A phenylalanine in a loop, together with two nearby leucines, forms a nonpolar patch among the charged helical residues of translation initiation factor SUI1 from Nitratifractor. This protein is the target, and the binder is a nanobody. Every structure here is a computed model of the pair, and every outcome is predicted from such models rather than measured.

Target sequence: MFEIGAKIDAGWSSDNKQKKKSKSSEDALPPEKHTLKIRLEKRRGKWVTLCSPFRLPREEKSRLLSSLKKELGCGGTFKEETLELQGKRSEELRQALKQRGFSKTN

Starting nanobody: QVQLVESGGGLVQAGGSLRLSCAASGRTYSINLMAWFRQAPGKEREFVAAVTSRGNTEYADSVKGRFTISRDNAKNTVFLQMNSLKPEDTAVYYCAAELYGPLSSSASDFAYWGQGTQVTVSS

Computed backbone of the complex, before any changes:
């Protein structure tokens, strides 16, 4: 005799739910309520464009990052509440953010 | 996670008007791009109109001057006012949304879709 259902169901059910439900929407702000500062840094001889602070859940940060990288044709990442893009892209980023409803930038 | 529900479809005589509504629920404050698409029997889904949270709009040429897209950001609702309806406007109308995308008329740029509402324009 074997007990198949418990082992299989438990594993698959856990994996399907975990990451998508951990974010709290109560910590997030609408785009127009963000006040973002864009600045440049030079790291190991290369320029990086930084923008912070974003108050968005991780999944939404990921979608925003993917959309910006596609539009601007560059690499980038989110480090906590800071967006980092390769290169000197202050004005490009400012315009791309405005198009997405982030209208308050320096 | 965003859920979209369309309403306001129905049967109308040519020359008439309808107003479609699409209510968004879930994490709606982050929806920048909302749009309407439509699909007639035997045809591919086509773009109708789009609007951003800032109010920028785009329309398909076939509906310009007759249809108006608008949104109420506080209620997370997008509307399509359809005037001077023609039999060729007969289709299932779909609401679509994307969180952080710029204005777009391409269906592949929208992550969230409603179930659709039927609009039938009789001659």
């Amino acid at each position: 005799m074997f007990e198949i259902g418990a082992k299989i169901d438990a594993g698959w059910s856990s994996d399907n739910k975990q990451k998508k439900k951990s974010k709290s929407s109560e910590d997030a702000l609408p785009p127009e309520k963000h006040t973002l500062k864009i600045r440049l840094e030079k790291r190991r001889g290369k320029w990086v464009t930084l923008c912070s602070p974003f108050r968005l859940p991780r999944e939404e940060k990921s979608r925003l990052l993917s959309s910006l990288k596609k539009e601007l044709g560059c690499g980038g990442t989110f480090k906590e509440e800071t967006l980092e893009l390769q290169g000197k892209r202050s004005e490009e980023l400012r315009q791309a953010l405005k198009q997405r409803g982030f209208s308050k930038t320096n | 996670q965003v859920q979209l529900v369309e309403s306001g479809g129905g049967l109308v005589q040519a020359g008439g008007s309808l107003r479609l509504s699409c209510a968004a629920s879930g994490r709606t404050y982050s929806i920048n791009l909302m749009a309407w698409f439509r699909q007639a029997p035997g045809k591919e889904r086509e773009f109708v109109a789009a609007v951003t949270s800032r109010g920028n709009t785009e329309y398909a040429d076939s509906v310009k001057g007759r249809f108006t897209i608008s949104r109420d950001n506080a209620k997370n609702t997008v509307f399509l006012q359809m005037n001077s309806l023609k039999p060729e406007d007969t289709a299932v109308y779909y609401c679509a949304a994307e969180l952080y995308g710029p204005l777009s008329s391409s269906a592949s740029d929208f992550a969230y879709w409603g179930q659709g509402t039927q609009v039938t324009v009789s001659s």

Numbering is sequential along each chain and follows no antibody scheme. At the start, the nanobody's third binding loop, CDR3, lies over target Phe102, Leu56 and Leu64, while CDR1 touches the surface nearby. Each trial makes one replacement in the running best, initially the starting nanobody.

## Trial 1: Y100F

Binder Tyr100, in CDR3, rests against target Leu56, Glu60, Leu64 and Phe102, and hydrogen-bonds to Glu60 and, through its backbone, to target Arg100. Y100F removes its hydroxyl.

Predicted binding is about the same, so tyrosine stays. Phenylalanine loses the Glu60 hydrogen bond but keeps the packing, extends it to target Arg63 and Arg100, and adds a backbone bond to Ser67. The hydroxyl appears dispensable.

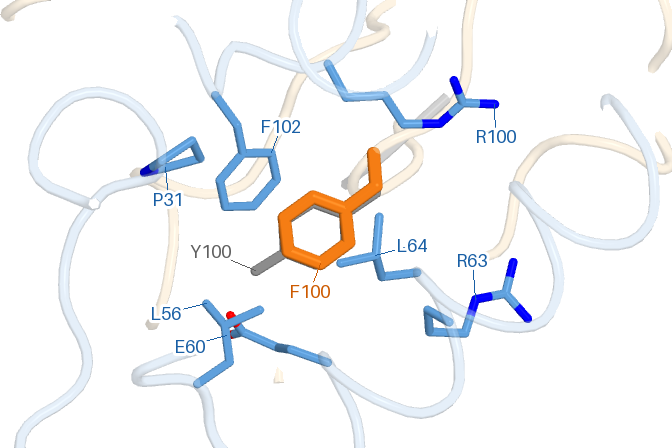
Y100F, with the old side chain gray, the new one orange, and target residues including Leu56, Glu60, Leu64 and Phe102 blue. Dashes in these pictures mark polar contacts in a single prediction; some don't hold up in repeat predictions, and the text doesn't count them.

## Trial 2: S53K

Binder Ser53, in CDR2, has no persistent contact with the target. S53K puts a long, positive side chain there.

Expected affinity hardly moves, and the replacement is dropped. Lysine does form a salt bridge with target Glu32, but such a pair may barely repay the cost of shedding water and restraining a flexible chain.

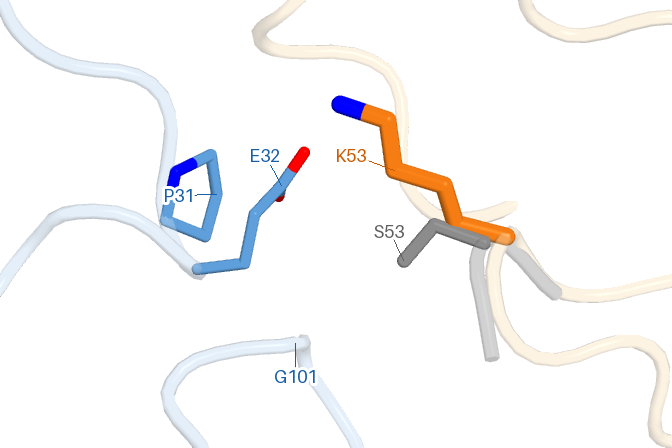
S53K with target Pro31, Glu32 and Gly101.

## Trial 3: Y100Q

Y100Q exchanges the binder ring that covers target Leu56, Leu64 and Phe102 for a polar amide.

The variant is a poorer predicted binder and is set aside. It cannot be placed reliably on the target, so its contacts are unknown. Glutamine probably makes a poor partner for these nonpolar side chains, which offer its amide no hydrogen bonds.

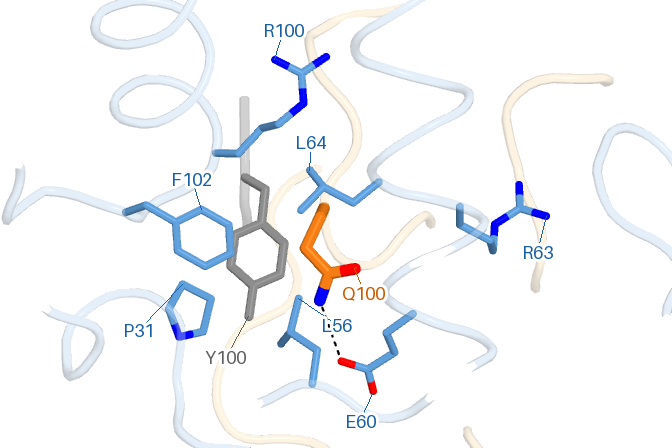
Y100Q with target Leu56, Glu60, Leu64 and Phe102.

## Trial 4: Y100D

Y100D puts a short, negative side chain where binder Tyr100 meets the nonpolar patch and target Glu60.

This is expected to reduce affinity, and tyrosine remains. No dependable binding geometry emerges, but burying a carboxylate among leucines, beside another acid, would plausibly be costly.

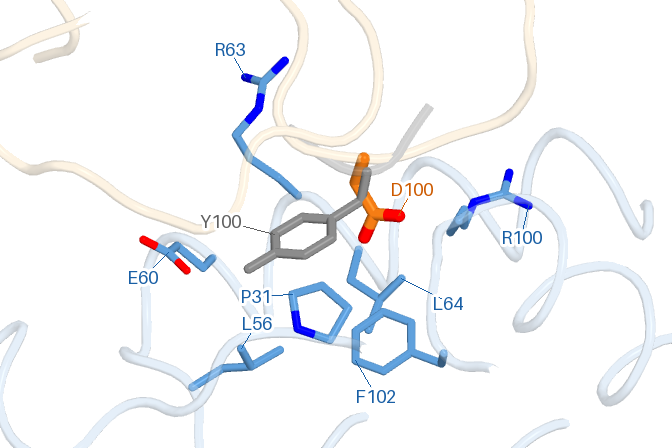
Y100D laid onto the earlier design's pose, with target Leu56, Glu60, Leu64 and Phe102.

## Trial 5: E98V

Binder Glu98, in CDR3, forms a salt bridge with Arg63 on a target helix. E98V substitutes a short, branched hydrocarbon.

The modelled interface deteriorates, so glutamate is retained. The variant's placement is uncertain, but valine cannot pair with arginine, which suggests that the salt bridge helps hold the loop in place.

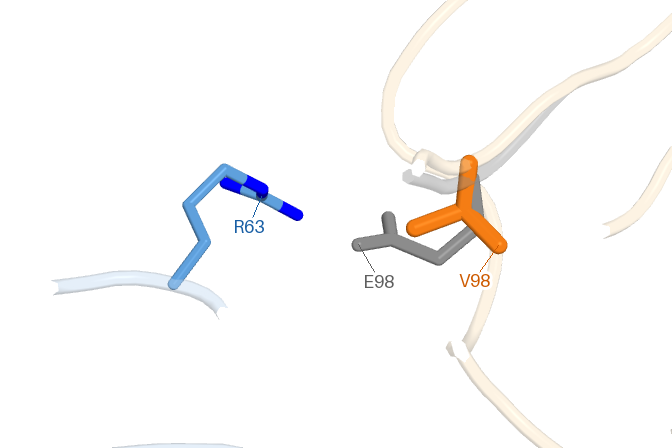
E98V superimposed on the earlier design's pose, with target Arg63.

## Trial 6: N32D

In CDR1, binder Asn32 hydrogen-bonds to the backbone of target Gln99 and leans on target Arg100. N32D keeps its shape but makes it negative.

The replacement is expected neither to help nor to hurt, and is not kept. Aspartate, lacking the amide's hydrogen-bond donor, makes no lasting contact, while binder Tyr29 picks up target Pro31. Either the asparagine's contacts are worth little or the new packing offsets their loss.

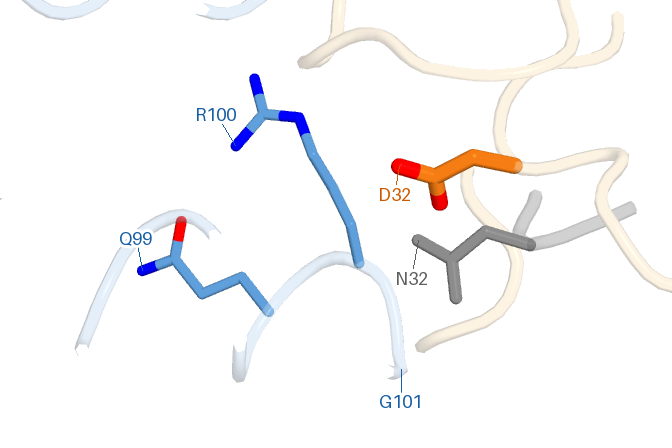
N32D with target Gln99, Arg100 and Gly101.

## Trial 7: Y100G

Y100G removes the entire binder side chain that lies against target Leu56, Glu60, Leu64 and Phe102.

The removal is expected to hurt and is discarded. The model settles on no trustworthy arrangement. Glycine would leave the patch uncovered and may loosen CDR3; like glutamine and aspartate, it lacks the nonpolar bulk that tyrosine and phenylalanine share.

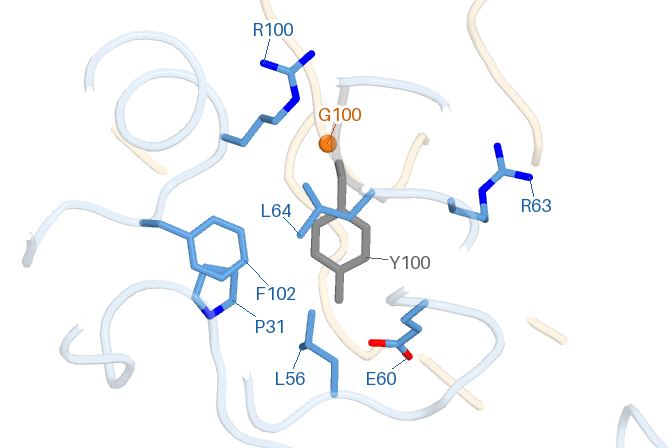
Y100G laid onto the earlier design's pose, with target Leu56, Leu64 and Phe102.

## Trial 8: L99G

Binder Leu99, in CDR3, sits against target Glu60. L99G strips away its side chain.

The result is a poorer predicted binder with no well-defined placement, so leucine stays. Lost packing could be responsible, as could extra backbone freedom right beside binder Tyr100.

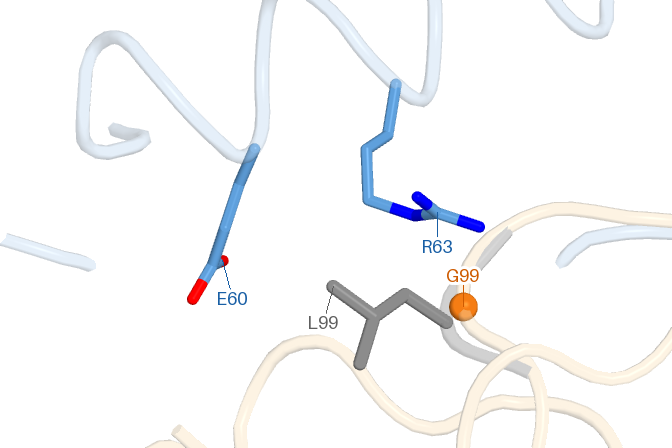
L99G superimposed on the earlier design's pose, with target Glu60 and Arg63.

## Trial 9: L99F

L99F sets an aromatic ring where the same binder leucine touches target Glu60.

The modelled interface is about as good as before, and the running best is unchanged. Phenylalanine still contacts Glu60, and binder Arg27 now also presses against that glutamate. There seems to be room for a larger group, but no reward for it.

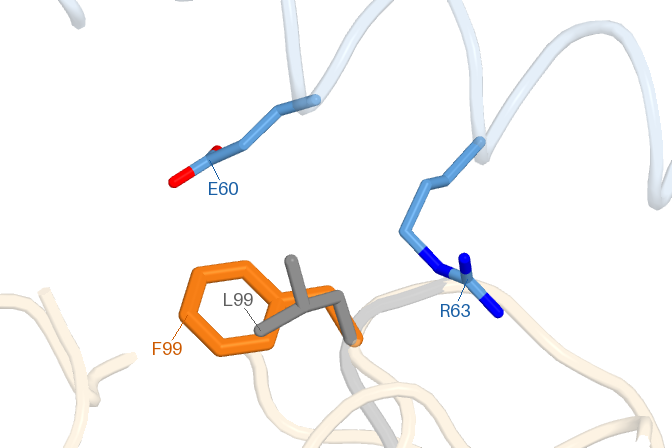
L99F with target Glu60 and Arg63.

## Trial 10: R27S

Binder Arg27, in CDR1, lies against target Pro57 and forms a salt bridge with target Glu60. R27S makes it small and neutral.

Affinity is expected to fall, and arginine is kept. The variant's contacts cannot be read with confidence, though losing both the reach and the charge that suit Glu60 is a likely cause.

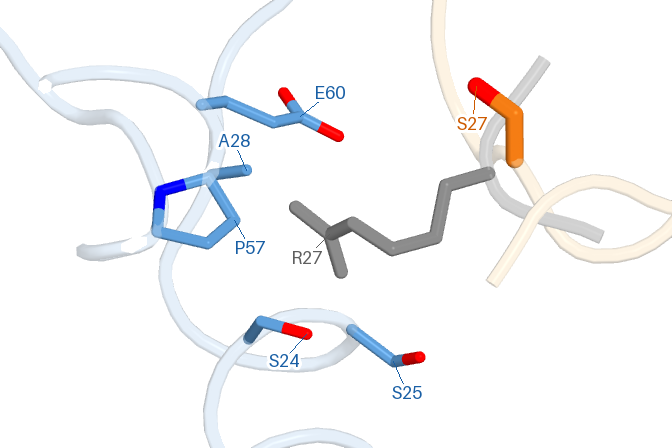
R27S with target Ala28, Pro57 and Glu60.

## Trial 11: L99I

L99I moves the branch point of binder Leu99, the neighbour of target Glu60, closer to the backbone.

The variant is neither a better nor a poorer predicted binder and is not adopted. Isoleucine keeps the Glu60 contact, although binder Arg27 leaves target Pro57 and binder Ser30 loses its hydrogen bond to Glu60. With leucine, phenylalanine and isoleucine comparable and glycine worse, bulk seems to matter more here than exact shape.

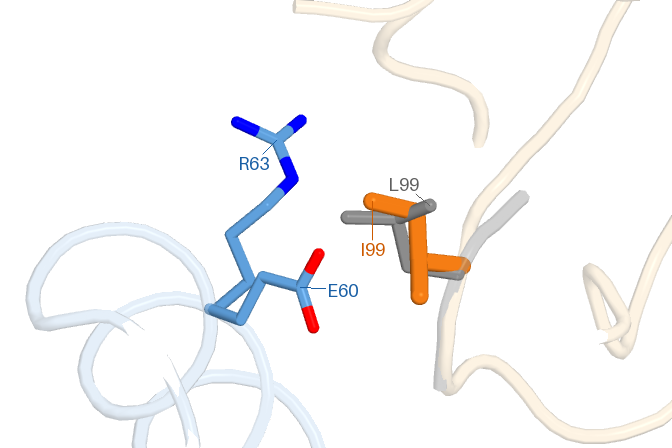
L99I with target Glu60 and Arg63.

## Trial 12: P102N

Binder Pro102, in CDR3, rests on target Arg100. P102N trades its rigid ring for a polar side chain and a freer backbone.

This is a far better predicted binder and becomes the running best. Yet asparagine only grazes target Ser67, Glu71, Gln99 and Arg100. Elsewhere, binder Tyr29 gains packing with target Pro31 and a hydrogen bond to Glu60, and binder Arg54 meets target Gln99. Binder Arg27 loses target Pro57, and binder Ser30 loses its bond to Glu60.

The asparagine's own contacts do not explain so large a gain. Removing proline may let the nanobody settle differently.

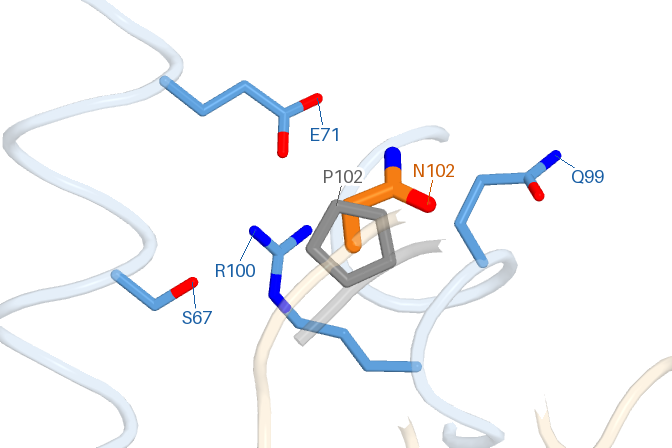
P102N with target Ser67, Glu71, Gln99 and Arg100.

## Trial 13: N102F

The binder's new Asn102 lightly brushes target Ser67, Glu71, Gln99 and Arg100. N102F introduces a large nonpolar ring there.

The modelled interface deteriorates, and asparagine stays. The ring lies against target Gln99, while binder Tyr29 loses target Pro31. Simply being rid of proline is apparently not the whole story: these polar surroundings may suit a compact, polar residue better.

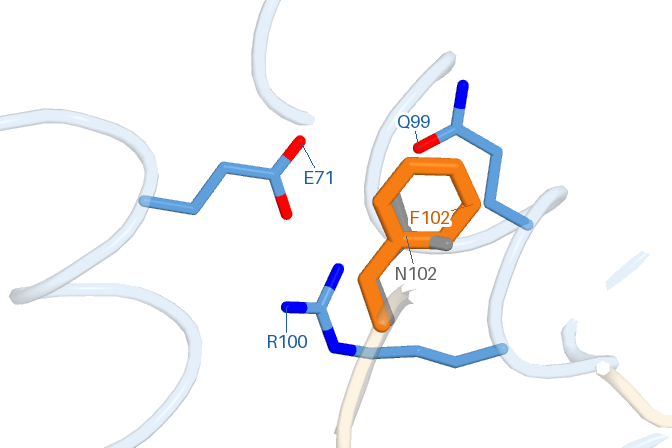
N102F with target Glu71, Gln99 and Arg100.

## Trial 14: Y100L

In the running best, binder Tyr100 still covers the nonpolar patch and hydrogen-bonds to target Glu60, with backbone bonds to target Ser67 and Arg100. Y100L makes it smaller and aliphatic.

The replacement is expected to enhance affinity and joins P102N in the running best. Leucine keeps target Leu56, Leu64 and Phe102 and the backbone bond to Arg100, giving up Glu60 and Ser67. Binder Tyr29 loses target Leu29, and binder Arg54 approaches the similarly charged target Lys98, neither an obvious benefit.

Leucine may simply fit the patch more comfortably. Nonpolar bulk is the likeliest requirement across this position's variants, although the others were tried before P102N.

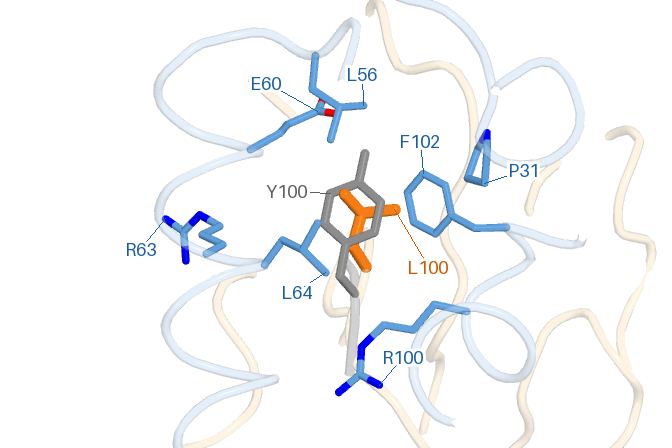
Y100L with target Leu56, Leu64, Arg100 and Phe102.

## Trial 15: N56H

Binder Asn56, in CDR2, now hydrogen-bonds to target Gln99. N56H swaps its amide for an imidazole ring.

Predicted affinity is essentially unchanged, so asparagine remains. Histidine finds no regular partner, while binder Glu98 adds packing against target Arg63. The lost hydrogen bond probably contributes little.

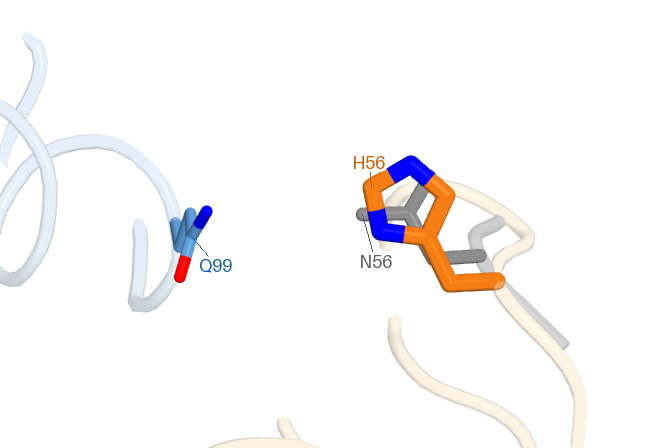
N56H with target Gln99.

## Trial 16: N102K

With Leu100 in place, binder Asn102 hydrogen-bonds to target Glu71 and touches target Gln99. N102K lengthens the side chain and adds positive charge.

The change is expected to hurt and is not carried forward. Lysine nevertheless forms a salt bridge with Glu71 and lies against target Glu71, Gln99 and Arg100. Binder Tyr29, Ser30 and Leu100 also gain contacts, but binder Arg54 and Asn56 both let go of Gln99, and Arg54 moves away from target Lys98.

These mixed changes offer no clear explanation. Like phenylalanine, lysine may be large enough here to shift the nanobody unfavorably.

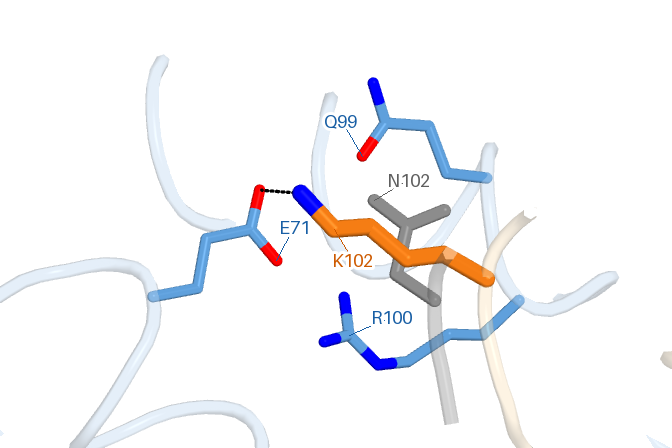
N102K with target Glu71, Gln99 and Arg100.

## What the target wants

The best design overall is P102N+Y100L, a far better predicted binder than the start, with an interface modelled at moderate confidence.

Final nanobody: QVQLVESGGGLVQAGGSLRLSCAASGRTYSINLMAWFRQAPGKEREFVAAVTSRGNTEYADSVKGRFTISRDNAKNTVFLQMNSLKPEDTAVYYCAAELLGNLSSSASDFAYWGQGTQVTVSS

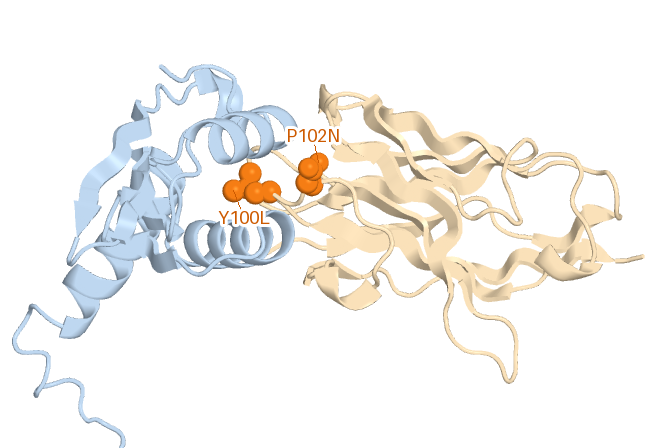
The final complex, with the target pale blue, the binder pale orange, and the side chains changed by P102N+Y100L as orange spheres.

The predictions favor an interface carried mainly by CDR3. Binder position 100 calls for a substantial nonpolar side chain against target Leu56, Leu64 and Phe102, with leucine preferred to tyrosine once Asn102 is present. Binder position 102 does best with the compact, polar asparagine beside target Glu71 and Gln99, while position 99 accepts leucine, isoleucine or phenylalanine against target Glu60.

Around this core, the models favor keeping binder Glu98 opposite target Arg63. Binder Arg27 is also worth keeping, since it matters in the starting design, though it is not among the final contacts. Binder Asp109 pairs with target Lys70 in both the starting and final models, but no trial tests it.

The predictions argue against glutamine, aspartate or glycine at binder position 100, glycine at 99, valine at 98, and proline or a large side chain at 102. An added salt bridge is no guarantee of better predicted binding, as the lysines at binder positions 53 and 102 both show.